# Side-chain swaps in a nanobody against an Activator of Hsp90 ATPase homologue

The target is Activator of Hsp90 ATPase homologue 1/2-like C-terminal domain-containing protein.

Target sequence: MNAPAVIHLEHRYSAPPSAVWRALTDPELHARWWAPGDVRAVVGHRFELDMGPWGKQACEVLAVEAERLLSYRFAIGKLDTIITWRLTPEGAGTLLTLTHEGFNLDSASGKSAFEGMKPGWPKVLERLGTTL

Starting nanobody, numbered sequentially: EVQLVESGGGLVQPGGSLTLSCAASGFTSGIVATAWYRQAPGKKRELVAGIDRYYITIYADSVKGRFTISRDNAKNSVYLQMNSLRAEDTAVYYCAAYAVNPRNRGTSVPYWGQGTLVTVSS

Predicted structure:
């Protein structure tokens, strides 16, 4: 069996879940560690992530559990993937789990995005930590 | 003042190589990504390659395997190594930098250099 086309990562932060949640859901903080965009923790909210030379990527929030879970469709009509952020308290800190799934490896664009984002996500998560 | 200064363009034979450089200065907002675009006569400007602050890259299909974008954070510079050049690569090459929009942090603003001409001709 070939491995599924999913990126799954864990990252630990010393900051509490509330602080990490704010970084995920406050557009001002979000732009410091990833792409500019009007992210909001509201199911059904549509927004764009401004990925610069990759273009603006349409997104739609699928699920919200305050300070625990944020999931949204990513690059609607282009990649059509799903990003899921989960936060678990760990002492005074937070375990963040990232799942980015649904890549179409049969397409050149899907394969290219998977190959680029797989090594890129760890760097993004490291940068997120610098905002806490 | 924001500036992007390209260099390295010129005349080269098919199969040859060139390295383009882009030096960025004057940015007060963080640069989230930089890219090379090109525009041939009578054509629309098209993305050639891009690189973000995390070294995630993108390439146009027409240049994959021949062009490499790289970044030197210490020099605030981005480079485009162009190998196996073809007549179809003839264009003015523009450096672009995307910075967070200070008036709307939910967007970015592209800044452009003046361009450097690459001519591939036998």
């Amino acid at each position: 069996m070939n491995a599924p086309a999913v990126i799954h990562l864990e990252h630990r932060y010393s900051a509490p879940p509330s602080a990490v949640w704010r970084a995920l859901t406050d557009p001002e903080l979000h732009a410091r560690w990833w792409a500019p965009g009007d992210v909001r923790a509201v199911v059904g909210h549509r927004f764009e992530l401004d990925m610069g030379p990759w273009g603006k990527q349409a997104c739609e929030v699928l699920a919200v559990e305050a300070e625990r879970l944020l999931s949204y469709r990513f690059a609607i009509g282009k990649l059509d993937t799903i990003i899921t952020w989960r936060l678990t308290p760990e002492g005074a800190g937070t375990l963040l789990t990232l799942t980015h799934e649904g890549f179409n490896l049969d397409s050149a664009s899907g394969k290219s995005a998977f190959e680029g984002m797989k090594p890129g996500w760890p760097k993004v998560l490291e940068r997120l930590g610098t905002t806490l | 003042e924001v500036q992007l200064v390209e260099s390295g363009g010129g005349l080269v034979q098919p199969g040859g190589s060139l390295t383009l450089s882009c030096a960025a200065s004057g940015f007060t907002s963080g640069i989230v990504a930089t890219a090379w675009y090109r525009q041939a006569p009578g054509k629309k400007r098209e993305l050639v390659a891009g690189i973000d602050r995390y070294y995630i890259t993108i390439y146009a299909d027409s240049v994959k395997g021949r062009f490499t974008i790289s970044r030197d954070n210490a020099k605030n510079s981005v480079y485009l190594q162009m190998n196996s050049l073809r007549a179809e690569d003839t264009a003015v090459y523009y450096c672009a930098a995307y910075a967070v929009n200070p008036r709307n942090r939910g967007t970015s603003v592209p800044y452009w250099g003046q361009g450097t001409l690459v001519t591939v001709s036998s």

Every structure and effect described here is computed rather than measured.

## 1. I56→M and I58→L

Both isoleucines lie in the binder's CDR2 and touch target W54, and I56 also meets target G116 and G120. Set against the starting nanobody, the double variant is predicted to bind tighter, and it becomes the working design.

M56 keeps target W54 and G116 but leaves G120, while L58 reaches target P53 as well as W54. Side chains without a β-branch may fit this hydrophobic patch better, though the pair does not show which swap matters.

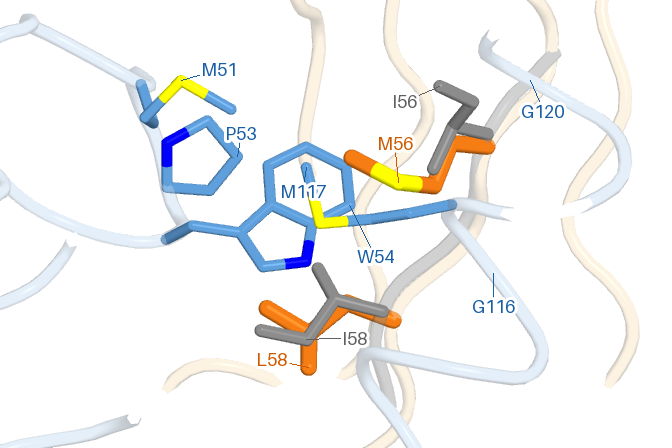
I56→M and I58→L, with old side chains in gray, new ones in orange, and target residues including P53, W54 and G116 in blue. Throughout, dashed lines are the polar contacts of just the one model drawn; some don't hold up in repeat predictions, and the text doesn't count them.

## 2. L58→Y and S108→R

Binder L58 rests on target P53 and W54, and S108 in CDR3 hydrogen-bonds to target D50 through both backbone and side chain. With these swaps in place, the binder is predicted to fall far short of the working design, and both are dropped.

The variant cannot be placed reliably on the target. Tyrosine may be too bulky, and arginine may spoil serine's short-range bonding despite complementing the charge of target D50.

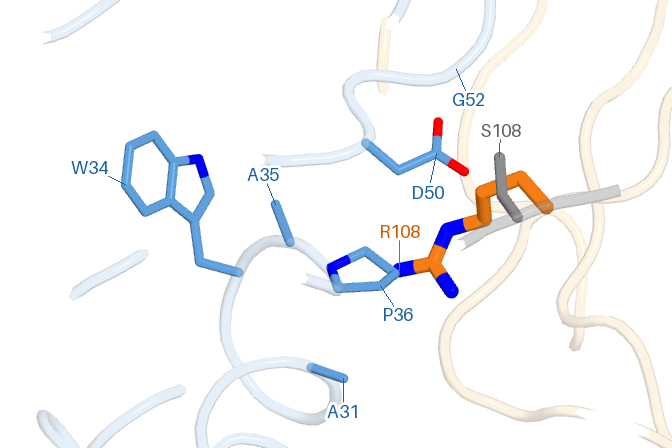
S108→R near target W34, P36 and D50.

## 3. M56→F

Binder M56 lies against target W54 and G116. If M56→F is applied, binding is expected to stay about flat, so methionine remains.

F56 touches the same two residues, which suggests that this site accepts more than one hydrophobic shape. Elsewhere, binder R105 loses its salt bridge to target E28 with no evident net cost.

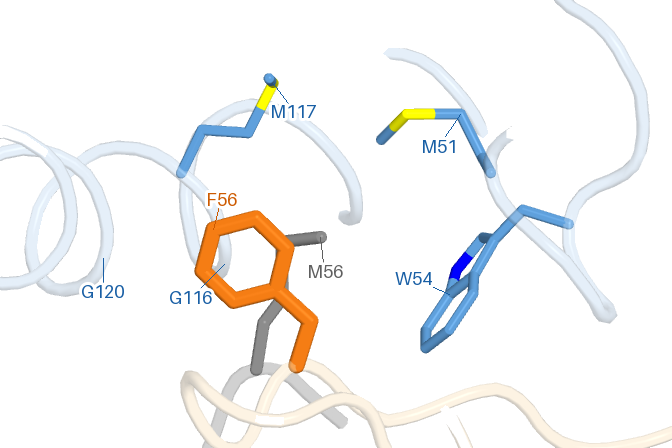
M56→F beside target W54, G116 and M117.

## 4. Y98→D and G106→L

In CDR3, Y98 covers target G52 and P53, and G106 shares a backbone hydrogen bond with target G37. Compared with the working design, the pair is predicted to reduce affinity and is not kept.

D98 retains target G52 but loses P53. L106 preserves the backbone bond and adds contact with target P27, G37 and D38. Losing an aromatic ring against proline is a plausible cause, but leucine could also contribute.

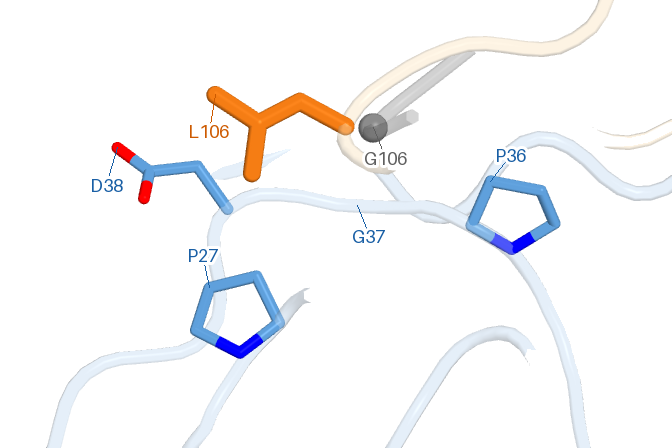
G106→L beside target P27, G37 and D38.

## 5. L58→F

Binder L58, which contacts target P53 and W54, now changes alone. When phenylalanine takes its place, predicted affinity falls sharply, so leucine stays.

No dependable binding geometry emerges. Both designs with an aromatic ring here fare badly, suggesting that the space suits only a smaller side chain.

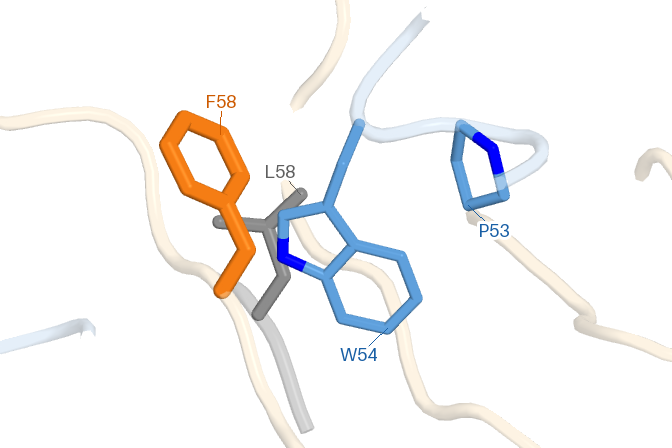
L58→F beside target P53 and W54.

## 6. A33→F and Y98→F

A33 in CDR1 and Y98 in CDR3 both touch target P53, with Y98 also meeting target G52. Next to the working design, this variant is predicted to bind far more weakly, and it is set aside.

Its position on the target is uncertain. Y98→F removes only a hydroxyl, whereas A33→F adds a whole ring, so crowding at binder position 33 is the likelier explanation, although neither swap is tested alone.

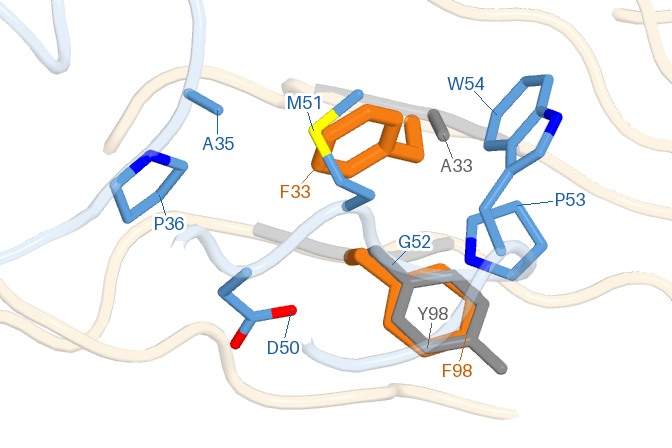
A33→F and Y98→F around target G52, P53 and W54.

## 7. G50→L

G50 in CDR2 only grazes target P53 and W54. With G50→L in place, the modelled binder underperforms the working design by a wide margin, and glycine is retained.

The complex is too uncertain to assign contacts. Glycine may leave room that the target or neighbouring binder residues need, so sparse contact need not mean a cavity to fill.

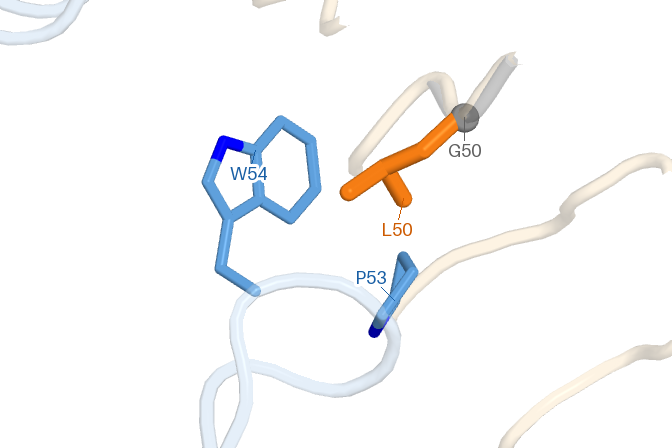
G50→L, overlaid on the earlier design's pose, beside target P53 and W54.

## 8. R105→P

R105 in CDR3 lies against E28 on a target helix and forms a salt bridge with it. If R105→P is applied, computed binding goes up, and the variant becomes the working design.

P105 gives up the charge pair and nestles against target P27 and E28. Its ring may supply compact packing while stiffening the loop, apparently outweighing the salt bridge.

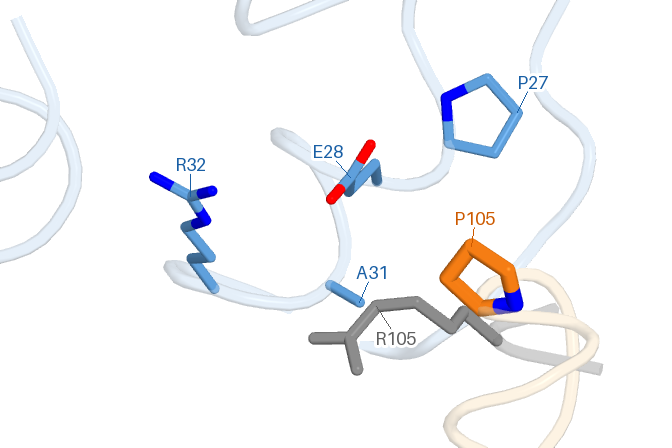
R105→P beside target P27 and E28.

## 9. A33→G and R53→Q

Binder A33 touches target P53. R53 in CDR2 hydrogen-bonds to the backbone of target A31 and W34, close to the like-charged target R127. Relative to the working design, these swaps are predicted to lower affinity, and neither is adopted.

Q53 bonds to target R127 instead of the backbone. G33 scarcely reaches target P53, and the binder's framework L47 loses that contact, although binder V32 gains one with target M51. Lost backbone bonds, looser packing or both probably outweigh any relief of repulsion.

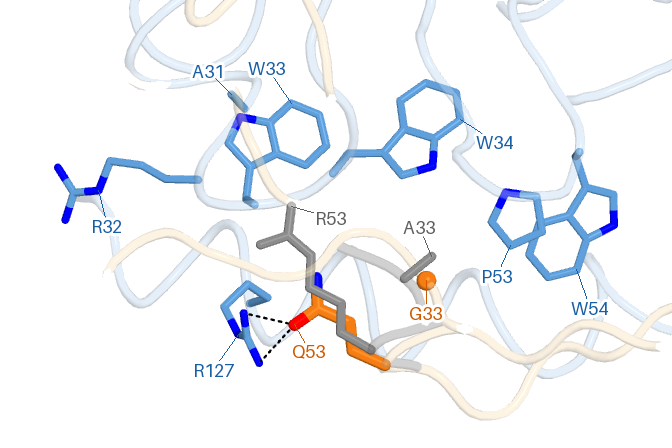
R53→Q and A33→G with target A31, W34, P53 and R127.

## 10. R53→M and T107→K

Binder R53 bonds to the target backbone at A31 and W34, while T107 in CDR3 only brushes target P36 and D50. When both swaps enter the binder, predicted affinity falls, and the working design stands.

K107 stays peripheral, and M53 leans on target R127 without the backbone bonds. As in design 9, arginine's hydrogen bonds seem worth its awkward charge, though a second swap again clouds the inference.

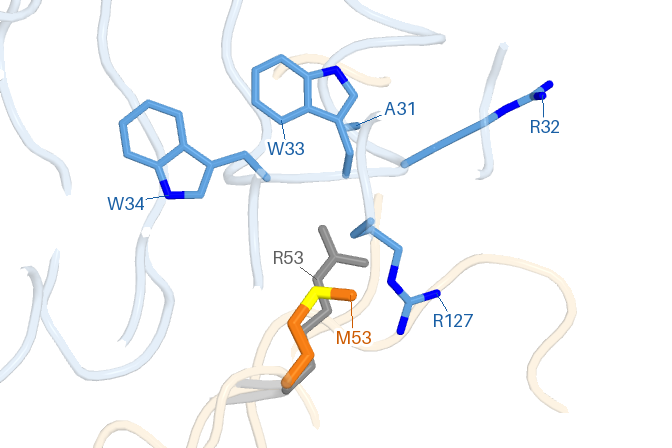
R53→M near target A31, W34 and R127.

## 11. G106→V

Binder G106 holds target G37 through a backbone hydrogen bond. Against the working design, the valine variant is predicted to bind tighter, and it is carried forward.

V106 keeps that bond and adds packing against target P27, G37 and D38. The added surface seems to outweigh two losses: binder Y54's backbone bond to target K123 and binder P105's contact with target P27. Leucine reaches the same residues in design 4, which casts more suspicion on Y98→D there.

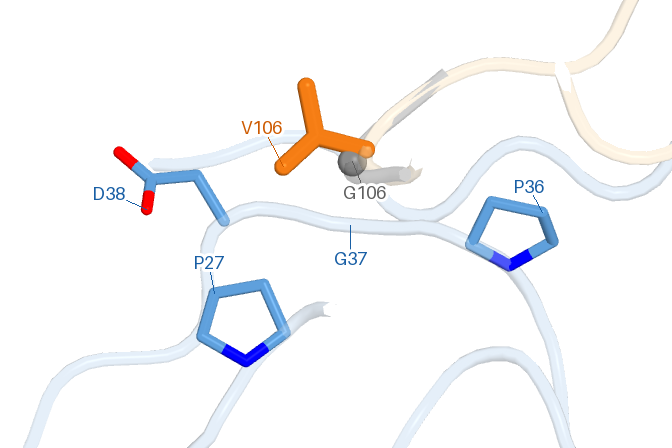
G106→V beside target P27, G37 and D38.

## 12. Y55→D and V106→T

Y55 in CDR2 makes only glancing contact with target K123, and binder V106 sits against target P27, G37 and D38. With both swaps in place, the binder is predicted to outbind the working design, which it replaces.

D55 forms a salt bridge with target K123, while T106, similar in shape to valine, keeps the same contacts. The new charge pair is a plausible reason, but threonine's share cannot be separated.

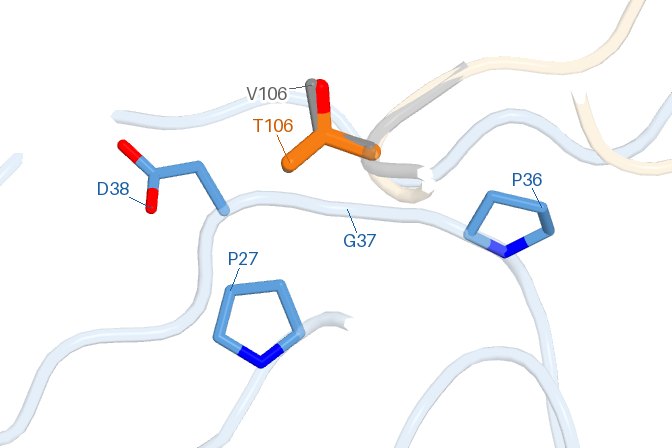
V106→T beside target P27, G37 and D38.

## 13. L58→I

Binder L58 spans target P53 and W54. If the starting isoleucine is restored, binding is expected to stay roughly level, and the working design keeps leucine.

I58 touches only target W54, so the extra contact with P53 seems dispensable. This hints that I56→M matters more in design 1, although the surrounding sequence now differs.

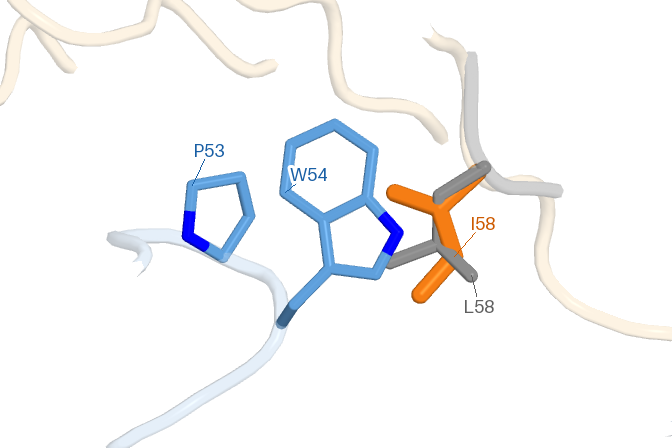
L58→I beside target P53 and W54.

## 14. R53→K and Y54→N

Binder R53 bonds to the backbone of target A31 and W34. Its neighbour Y54 bonds to the backbone of target W33, bonds through its own backbone to target K123, and lies along the target helix at K123, V124 and R127. Compared with the working design, the pair is predicted to reduce affinity greatly and is discarded.

No trustworthy arrangement is found for this complex. Lysine keeps the charge but lacks arginine's spread of hydrogen-bond donors, and asparagine lacks tyrosine's reach and ring, so two adjacent anchors may be lost together.

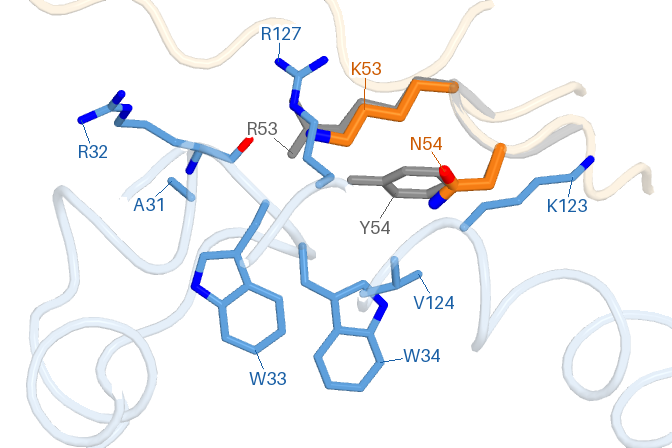
R53→K and Y54→N, overlaid on the earlier design's pose, with target A31, W33, W34, K123 and R127.

## 15. Y98→N and T106→Y

Binder Y98 covers target G52 and P53. Binder T106 meets target P27, G37 and D38, with a backbone bond to G37. When these swaps are made, modelled affinity declines, so neither is kept.

N98 loses target P53, as D98 does in design 4. Y106 keeps the packing, but the backbone bond to target G37 passes to binder P105. The missing ring at position 98, a shifted loop or both could be responsible.

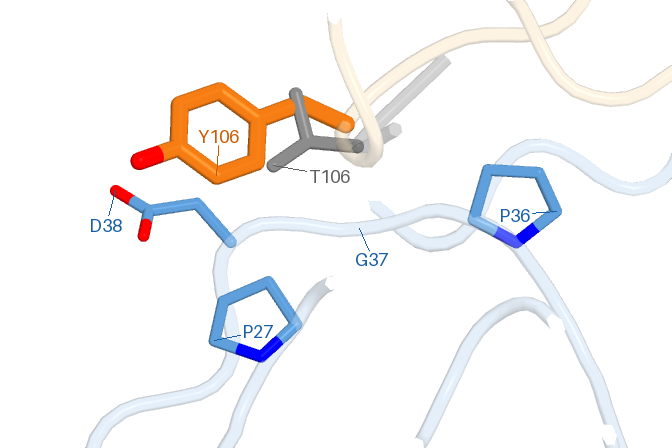
T106→Y beside target P27, G37 and D38.

## 16. V100→P and P105→D

In CDR3, V100 touches target A31, and P105 rests on target P27 and E28. Versus the working design, this variant is predicted to bind much more weakly, and it is dropped.

P100 hardly reaches target A31 and P36, while D105 loses target P27 and sets a negative charge beside target E28. Repulsion probably contributes, and relocating the proline may also distort the loop.

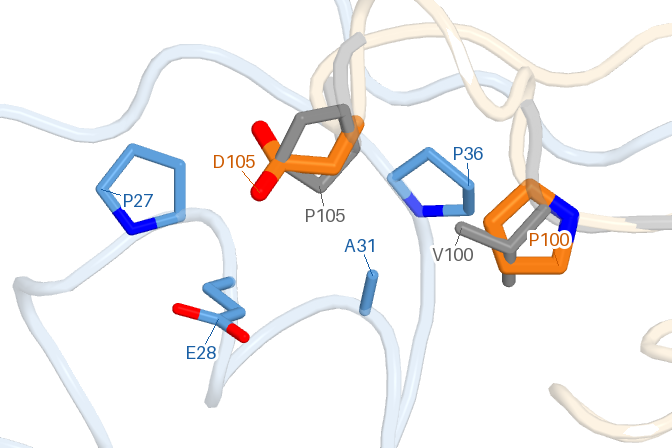
V100→P and P105→D near target P27, E28 and A31.

## What the predictions favor

Design 12 ranks best overall and is predicted to bind far better than the start. It carries Y55→D, I56→M, I58→L, R105→P and G106→T.

Final sequence: EVQLVESGGGLVQPGGSLTLSCAASGFTSGIVATAWYRQAPGKKRELVAGIDRYDMTLYADSVKGRFTISRDNAKNSVYLQMNSLRAEDTAVYYCAAYAVNPRNPTTSVPYWGQGTLVTVSS

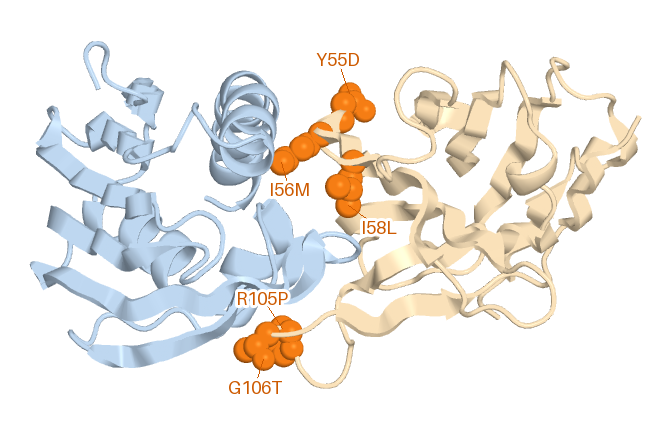
The final complex, with the target in pale blue, the binder in pale orange and side chains that differ from the start as orange spheres.

Around target P53 and W54, the predictions favor a closely fitted hydrophobic surface. On the binder, that means small residues at 33 and 50, leucine or isoleucine at 58, methionine or phenylalanine at 56 and tyrosine at 98, supported by A35 and L47. Leucine at 50 and phenylalanine at 58 are the clearest things to avoid.

The favored designs also keep binder R53 and Y54 bonded to the target backbone, S108 bonded to target D50, and an acidic residue at 55 facing target K123. These preferences, like those at 33 and 98, rest on paired swaps and are less certain.

Near target P27, E28 and G37, the predictions favor proline at binder position 105 and a compact β-branched residue, valine or threonine, at 106, with its backbone hydrogen bond intact. Designs that put a negative charge beside target E28 or a short polar side chain at binder position 98 rank lower.